Substitutions in a minibinder against an ArsC family protein

The target is an ArsC family protein from Rhodobacterales.

Target sequence: MKLYGIKTCDTCRKALKALPNAEFIDVRATPLDRAELQRFLDAFGADLVNTRSTTWRGLSESERAADPLDQLVAHPTLMKRPVIDDGTLYLGWGKDVQAALT

Starting binder sequence: SSKLERALELFARLSPENLDEINEEYMEVEKEYPPAEQVEGIREATADQLDIFEVAPGLRREILDLLSSPELIEEIIKNIGAFFDEAVERARQ

Computed backbone of the complex, before any changes:
């Protein structure tokens, strides 16, 4: 099981406490390649991109109009977190994800 | 409100990375918590993020004391993005 997130993200830290066997992957320190980001985009679509973040609101109009893959390559913190992979991909740490994984 | 103005002044003393992570946690509380739990959820998320970033105890206390107002928290929740955009703008000045 792998958990993709940011080390300063409190939701990621809470999820890791509940999933002691998960390997944490800090996507700021170890950026995902395009193939892995595309795999996540195939699973979650546009919902993978956090358009409510301060990072997204700081983008120019042209950057906001860019392809989601290019956005996530340039700005890893735009990816909603955590992404949890146990052979099935999960996005976030909502009640449904918690019920599935705990 | 005058509490919102003070909140912006205090939050503007936080690092940009700290503000970004607090914004993310507020969005998560708004999305996932029942309305009745959102006020306490915001207060807890703030405390946790201030601890993660090791914010000075005096500033931490001032922020959390101000967030004892449920009305202030409800005002922030209505406009999370606007609140953090303004805090970031003030931090640059």
């Amino acid at each position: 099981m792998k958990l993709y997130g940011i080390k300063t993200c409190d939701t990621c830290r809470k999820a890791l406490k509940a999933l002691p066997n998960a390997e944490f992957i800090d996507v700021r320190a170890t950026p995902l390649d395009r193939a892995e980001l595309q795999r996540f985009l195939d699973a979650f679509g546009a919902d993978l991109v956090n358009t409510r973040s301060t990072t997204w609101r700081g983008l120019s109009e042209s950057e906001r109009a860019a392809d989601p893959l290019d956005q996530l390559v340039a700005h890893p913190t735009l990816m909603k977190r955590p992404v949890i992979d146990d052979g099935t991909l999960y996005l976030g740490w909502g009640k449904d994800v918690q019920a599935a994984l705990t | 409100s005058s509490k919102l103005e003070r909140a912006l002044e205090l939050f503007a003393r936080l690092s940009p990375e700290n503000l970004d992570e607090i914004n993310e946690e507020y969005m998560e509380v708004e999305k996932e918590y029942p309305p009745a739990e959102q006020v306490e959820g915001i207060r807890e998320a703030t405390a946790d993020q201030l601890d993660i970033f090791e914010v000075a105890p005096g500033l931490r206390r001032e922020i959390l004391d101000l967030l004892s107002s449920p009305e202030l928290i409800e005002e922030i929740i209505k406009n999370i993005g606007a609140f953090f955009d303004e805090a970031v703008e003030r931090a640059r000045q």

All structures and effects on binding here are computed rather than measured, and reflect how a structure prediction model judges the interface.

M27K lowers computed binding relative to the starting design, our first baseline. M27, on binder helix 2, rests against target R52, whereas the lysine variant cannot be placed reliably on the target. Putting a positive charge beside an arginine is a plausible cause.

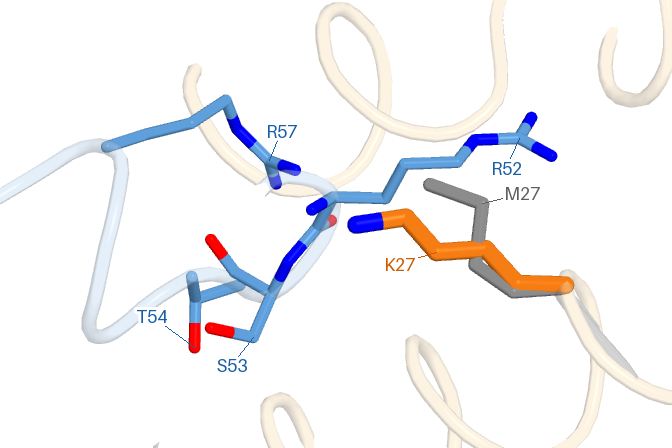
M27K laid onto the earlier pose, with the old side chain gray, the new one orange, and target R52, S53, T54 and R57 blue. Here and below, any dashes link polar atoms that lie close in one sampled model; the discussion ignores those that don't recur across predictions.

E21A, also on helix 2, is predicted to be deleterious. The glutamate touches target T8 and forms a salt bridge with target R81. Alanine has neither the reach nor the charge for that role, which may be why no dependable binding arrangement emerges.

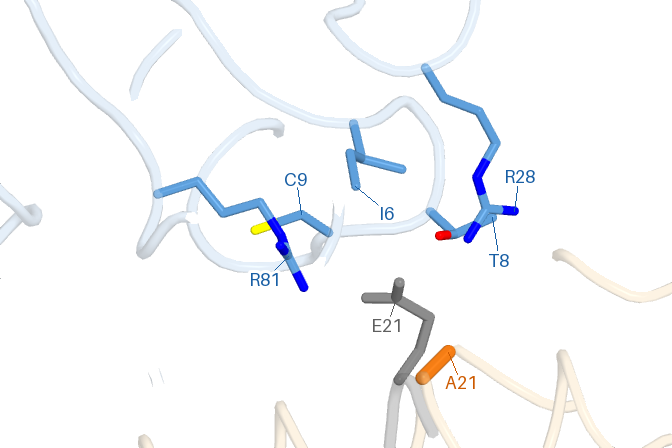
E21A with target T8, C9 and R81.

With N23D, the binder is less likely to bind, by the model. N23 on helix 2 lies against target T54 and hydrogen bonds to target R57. Aspartate might seem a good partner for arginine, yet the modelled complex becomes uncertain. Perhaps this site needs the amide, which can donate hydrogen bonds as well as accept them.

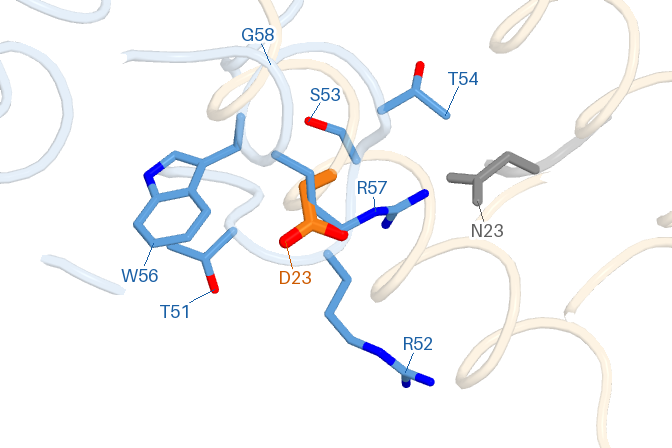
N23D laid onto the earlier pose, with target R52, T54 and R57.

D85Y is predicted to be neutral, so the starting design remains the baseline. On helix 6, tyrosine keeps the aspartate's contact with target R57 but gives up the salt bridge, and binder N23 loses its hydrogen bond to that arginine. These polar links seem dispensable, at least with a ring lying against R57.

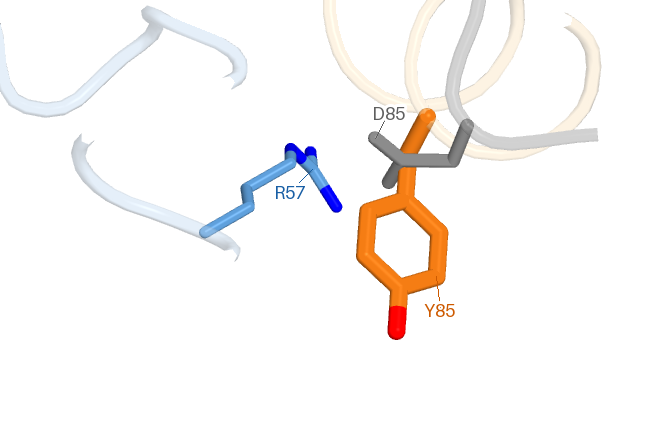
D85Y with target R57.

Computed binding goes up with E25R, which becomes the baseline. E25 on helix 2 hydrogen bonds to target T11 and the backbone of target D10 and T11, but holds its negative charge near that of D10. Arginine forms a salt bridge with D10 instead, and binder E21 gains contact with target C9. Turning repulsion into attraction appears to outweigh both the lost hydrogen bonds and the arginine's nearness to target K14.

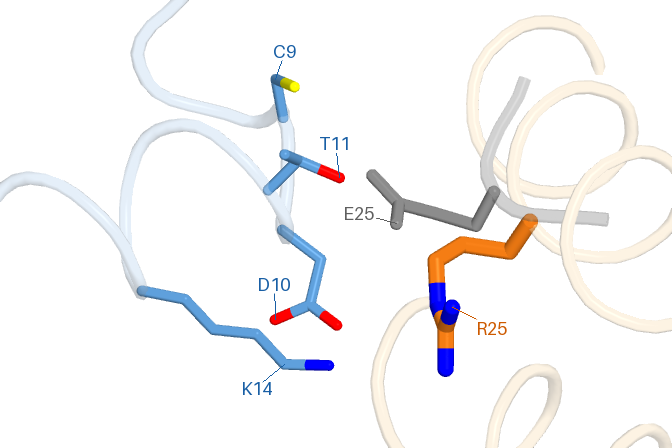
E25R with target C9, D10, T11 and K14.

Adding I52F to this baseline sends computed binding down. I52, on helix 3, nestles among target T8, D10 and R13. With phenylalanine the model finds no convincing placement for the binder, suggesting that the rigid ring does not fit there.

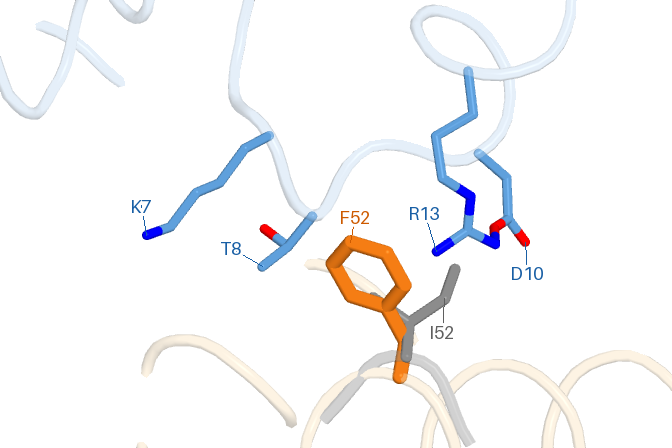
I52F with target T8, D10 and R13.

I52S is predicted to be deleterious too. Serine only grazes target K7, T8 and R13, and binder E21 loses contact with T8. Binder D20 gains contacts with target T54 and T55, and binder E24 a salt bridge with target R81, but these apparently cannot replace the isoleucine's packing.

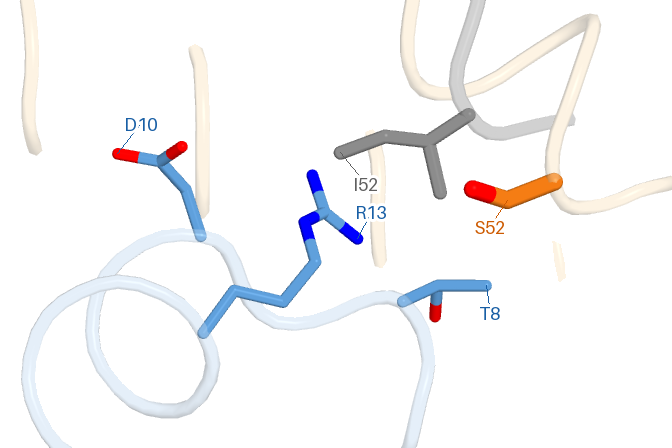
I52S with target T8, D10 and R13.

D48R makes the design far more likely to bind, by the model, and joins E25R in the baseline. D48 on helix 3 is another acid close to target D10. Arginine forms a salt bridge with D10 and lies against both it and target K14, despite the lysine's like charge. Meanwhile, binder R25 leaves D10 and K14 to hydrogen bond with target T11, near the positive target R81, and binder E24 settles against target S53. The gain probably comes from matching the charge of D10, perhaps helped by these rearrangements.

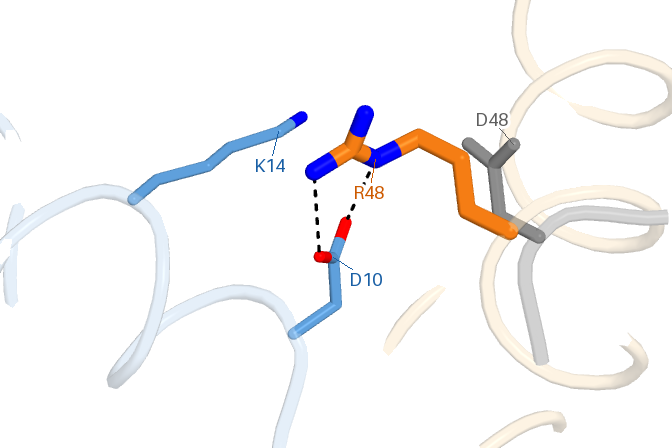
D48R with target D10 and K14.

E24Q sends computed binding sharply down. E24 on helix 2 hydrogen bonds to target N50 and touches target S53, while glutamine bonds to target R81 instead. Binder R25 also swings from target T11 back toward target D10 and K14. Since glutamine is about the size of glutamate, the charged carboxylate is probably what holds this polar network in place.

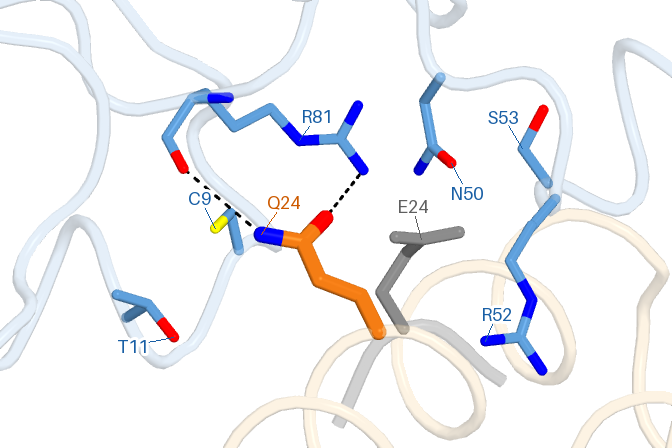
E24Q with target N50, S53 and R81.

R25M leaves the binder less likely to bind, by the model. Methionine leans on target D10 but does not reproduce the arginine's hydrogen bond to target T11. Binder E28 loses its own bond to T11, and binder E24 and R48 lose their packing against target S53 and K14, respectively. Relieving the like charge near target R81 seems not to cover these losses.

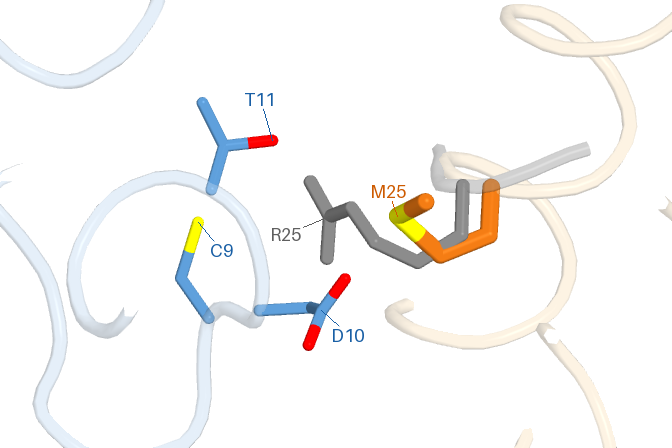
R25M with target C9, D10 and T11.

D20E is predicted to be beneficial and is carried forward with both arginines. On helix 2, aspartate hydrogen bonds to target T54. Glutamate keeps that bond and also reaches the side chain and backbone of target T55, while the backbone of binder G81 gains a hydrogen bond to target R57. The charge is unchanged, so the extra reach is the likely benefit.

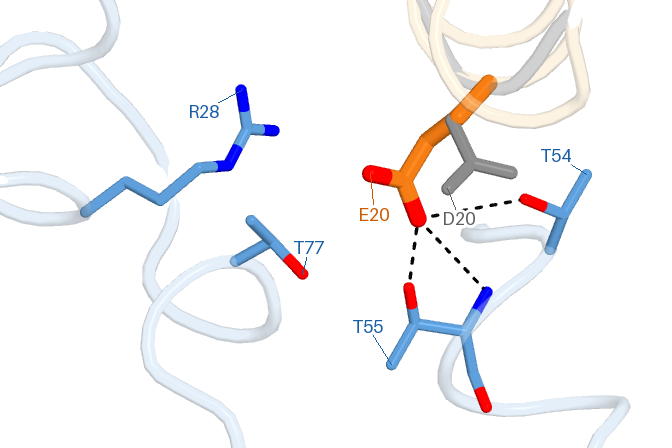
D20E with target T54 and T55.

With I52M, computed binding falls steeply from the new baseline. Methionine touches target T8, D10 and R13, just as isoleucine does, although hydrogen bonds from binder E17 to T8 and from binder G81 to target R57 disappear. The local contacts do not explain so large a drop. Possibly the branched isoleucine seats the binder in a way a flexible chain cannot.

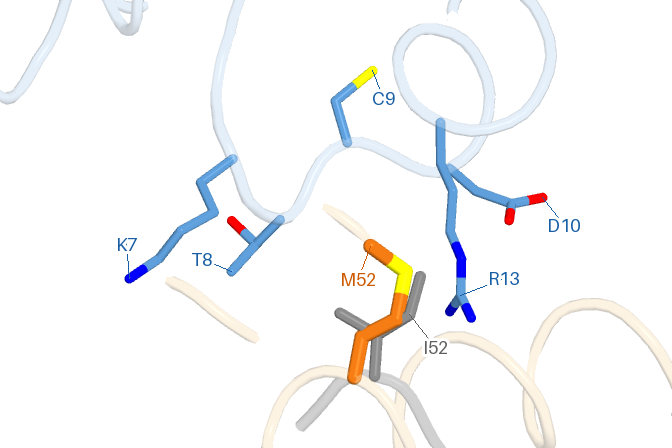
I52M with target T8, D10 and R13.

G81D leaves computed binding about the same and is not kept. The glycine, on helix 6, bonds to target R57 through its backbone. Aspartate lies against R57 and forms salt bridges with it and target R52, while binder E24 loses contact with target S53. Surface salt bridges often add little because the charges must shed water to pair, which may be the case here.

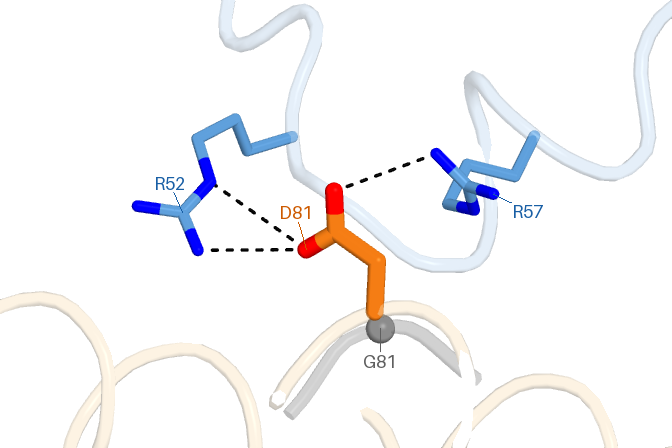
G81D with target R52 and R57.

R25L is predicted to be deleterious. Like methionine, leucine exchanges the hydrogen bond to target T11 for contact with target D10. Binder Q49 loses its bond to the D10 backbone, binder G81 its bond to target R57, and binder E24 its contact with target S53. A nonpolar side chain seems poorly suited to these polar surroundings.

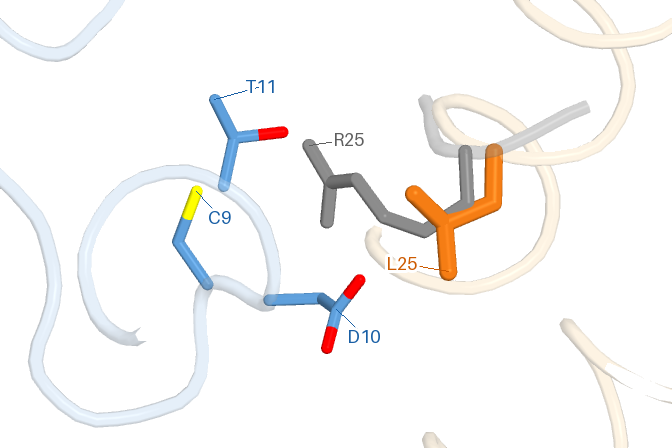
R25L with target C9, D10 and T11.

The E17K design is much less likely to bind, by the model. E17 on helix 2 hydrogen bonds to target T8 and lies along target R28, forming a salt bridge. Lysine leaves the binder without a trustworthy docked position, most likely because the reversed charge repels R28.

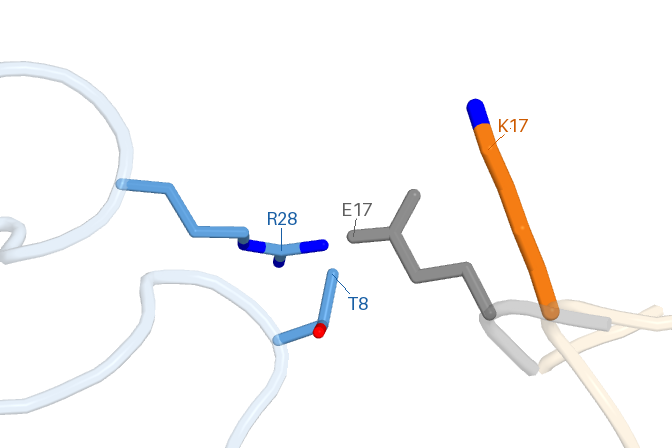
E17K with target T8 and R28.

E30A makes little difference to computed binding, and the baseline stands. E30 on helix 2 forms a salt bridge with target R52, whereas alanine has no consistent contact with the target. This ion pair therefore appears to contribute little.

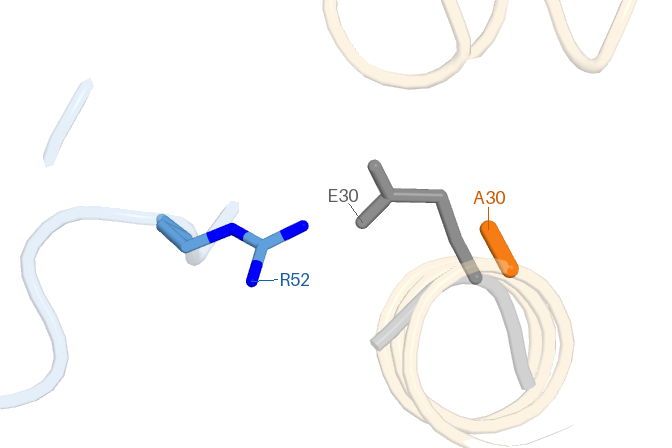
E30A with target R52.

Computed binding goes down by a wide margin with R25Y. Tyrosine rests on target D10, and the hydrogen bonds from binder positions 25 and 28 to target T11 are lost. Binder E21 and E24 also come away from target T8 and S53, respectively. The bulky ring may disturb the seating of helix 2, adding to the cost of losing arginine.

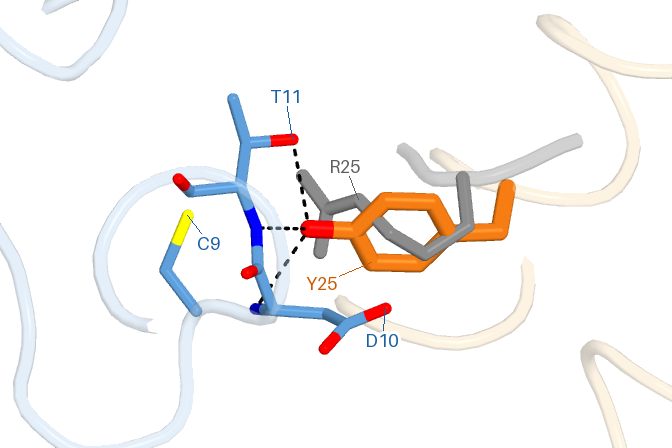
R25Y with target C9, D10 and T11.

The best design overall is D20E + E25R + D48R. By the model, it is far more likely to bind than the starting design, and its interface is predicted with confidence.

Final binder sequence: SSKLERALELFARLSPENLEEINERYMEVEKEYPPAEQVEGIREATARQLDIFEVAPGLRREILDLLSSPELIEEIIKNIGAFFDEAVERARQ

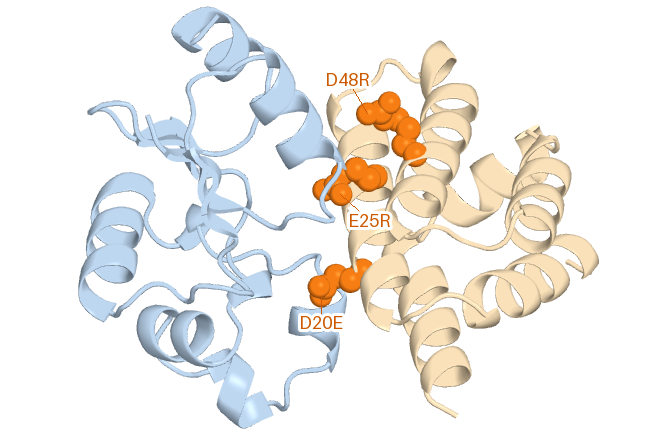
The final complex, with the target pale blue, the binder pale orange, and the side chains of D20E + E25R + D48R as orange spheres.

The predictions favor a binder whose helices 2 and 3 match the target's charges patch by patch. Near target D10 and T11, they favor arginine over an acid at binder positions 48 and 25, and over methionine, leucine or tyrosine at 25. Elsewhere on helix 2 they favor glutamates: E17 for target R28, E20 for target T54 and T55, E21 for target R81, and E24 for target N50 and S53. They also favor keeping the amide of binder N23 beside target T54 and R57, the uncharged M27 against target R52, and the branched I52 among target T8, D10 and R13.

Binder positions 30, 81 and 85 each tolerate the substitution tried, so gaining or losing a salt bridge is not a reliable guide alone. The changes to avoid, by the model, are lysine at 17 or 27, removal of the carboxylate at 21 or 24, aspartate at 23, and a smaller, bulkier or more flexible side chain at 52.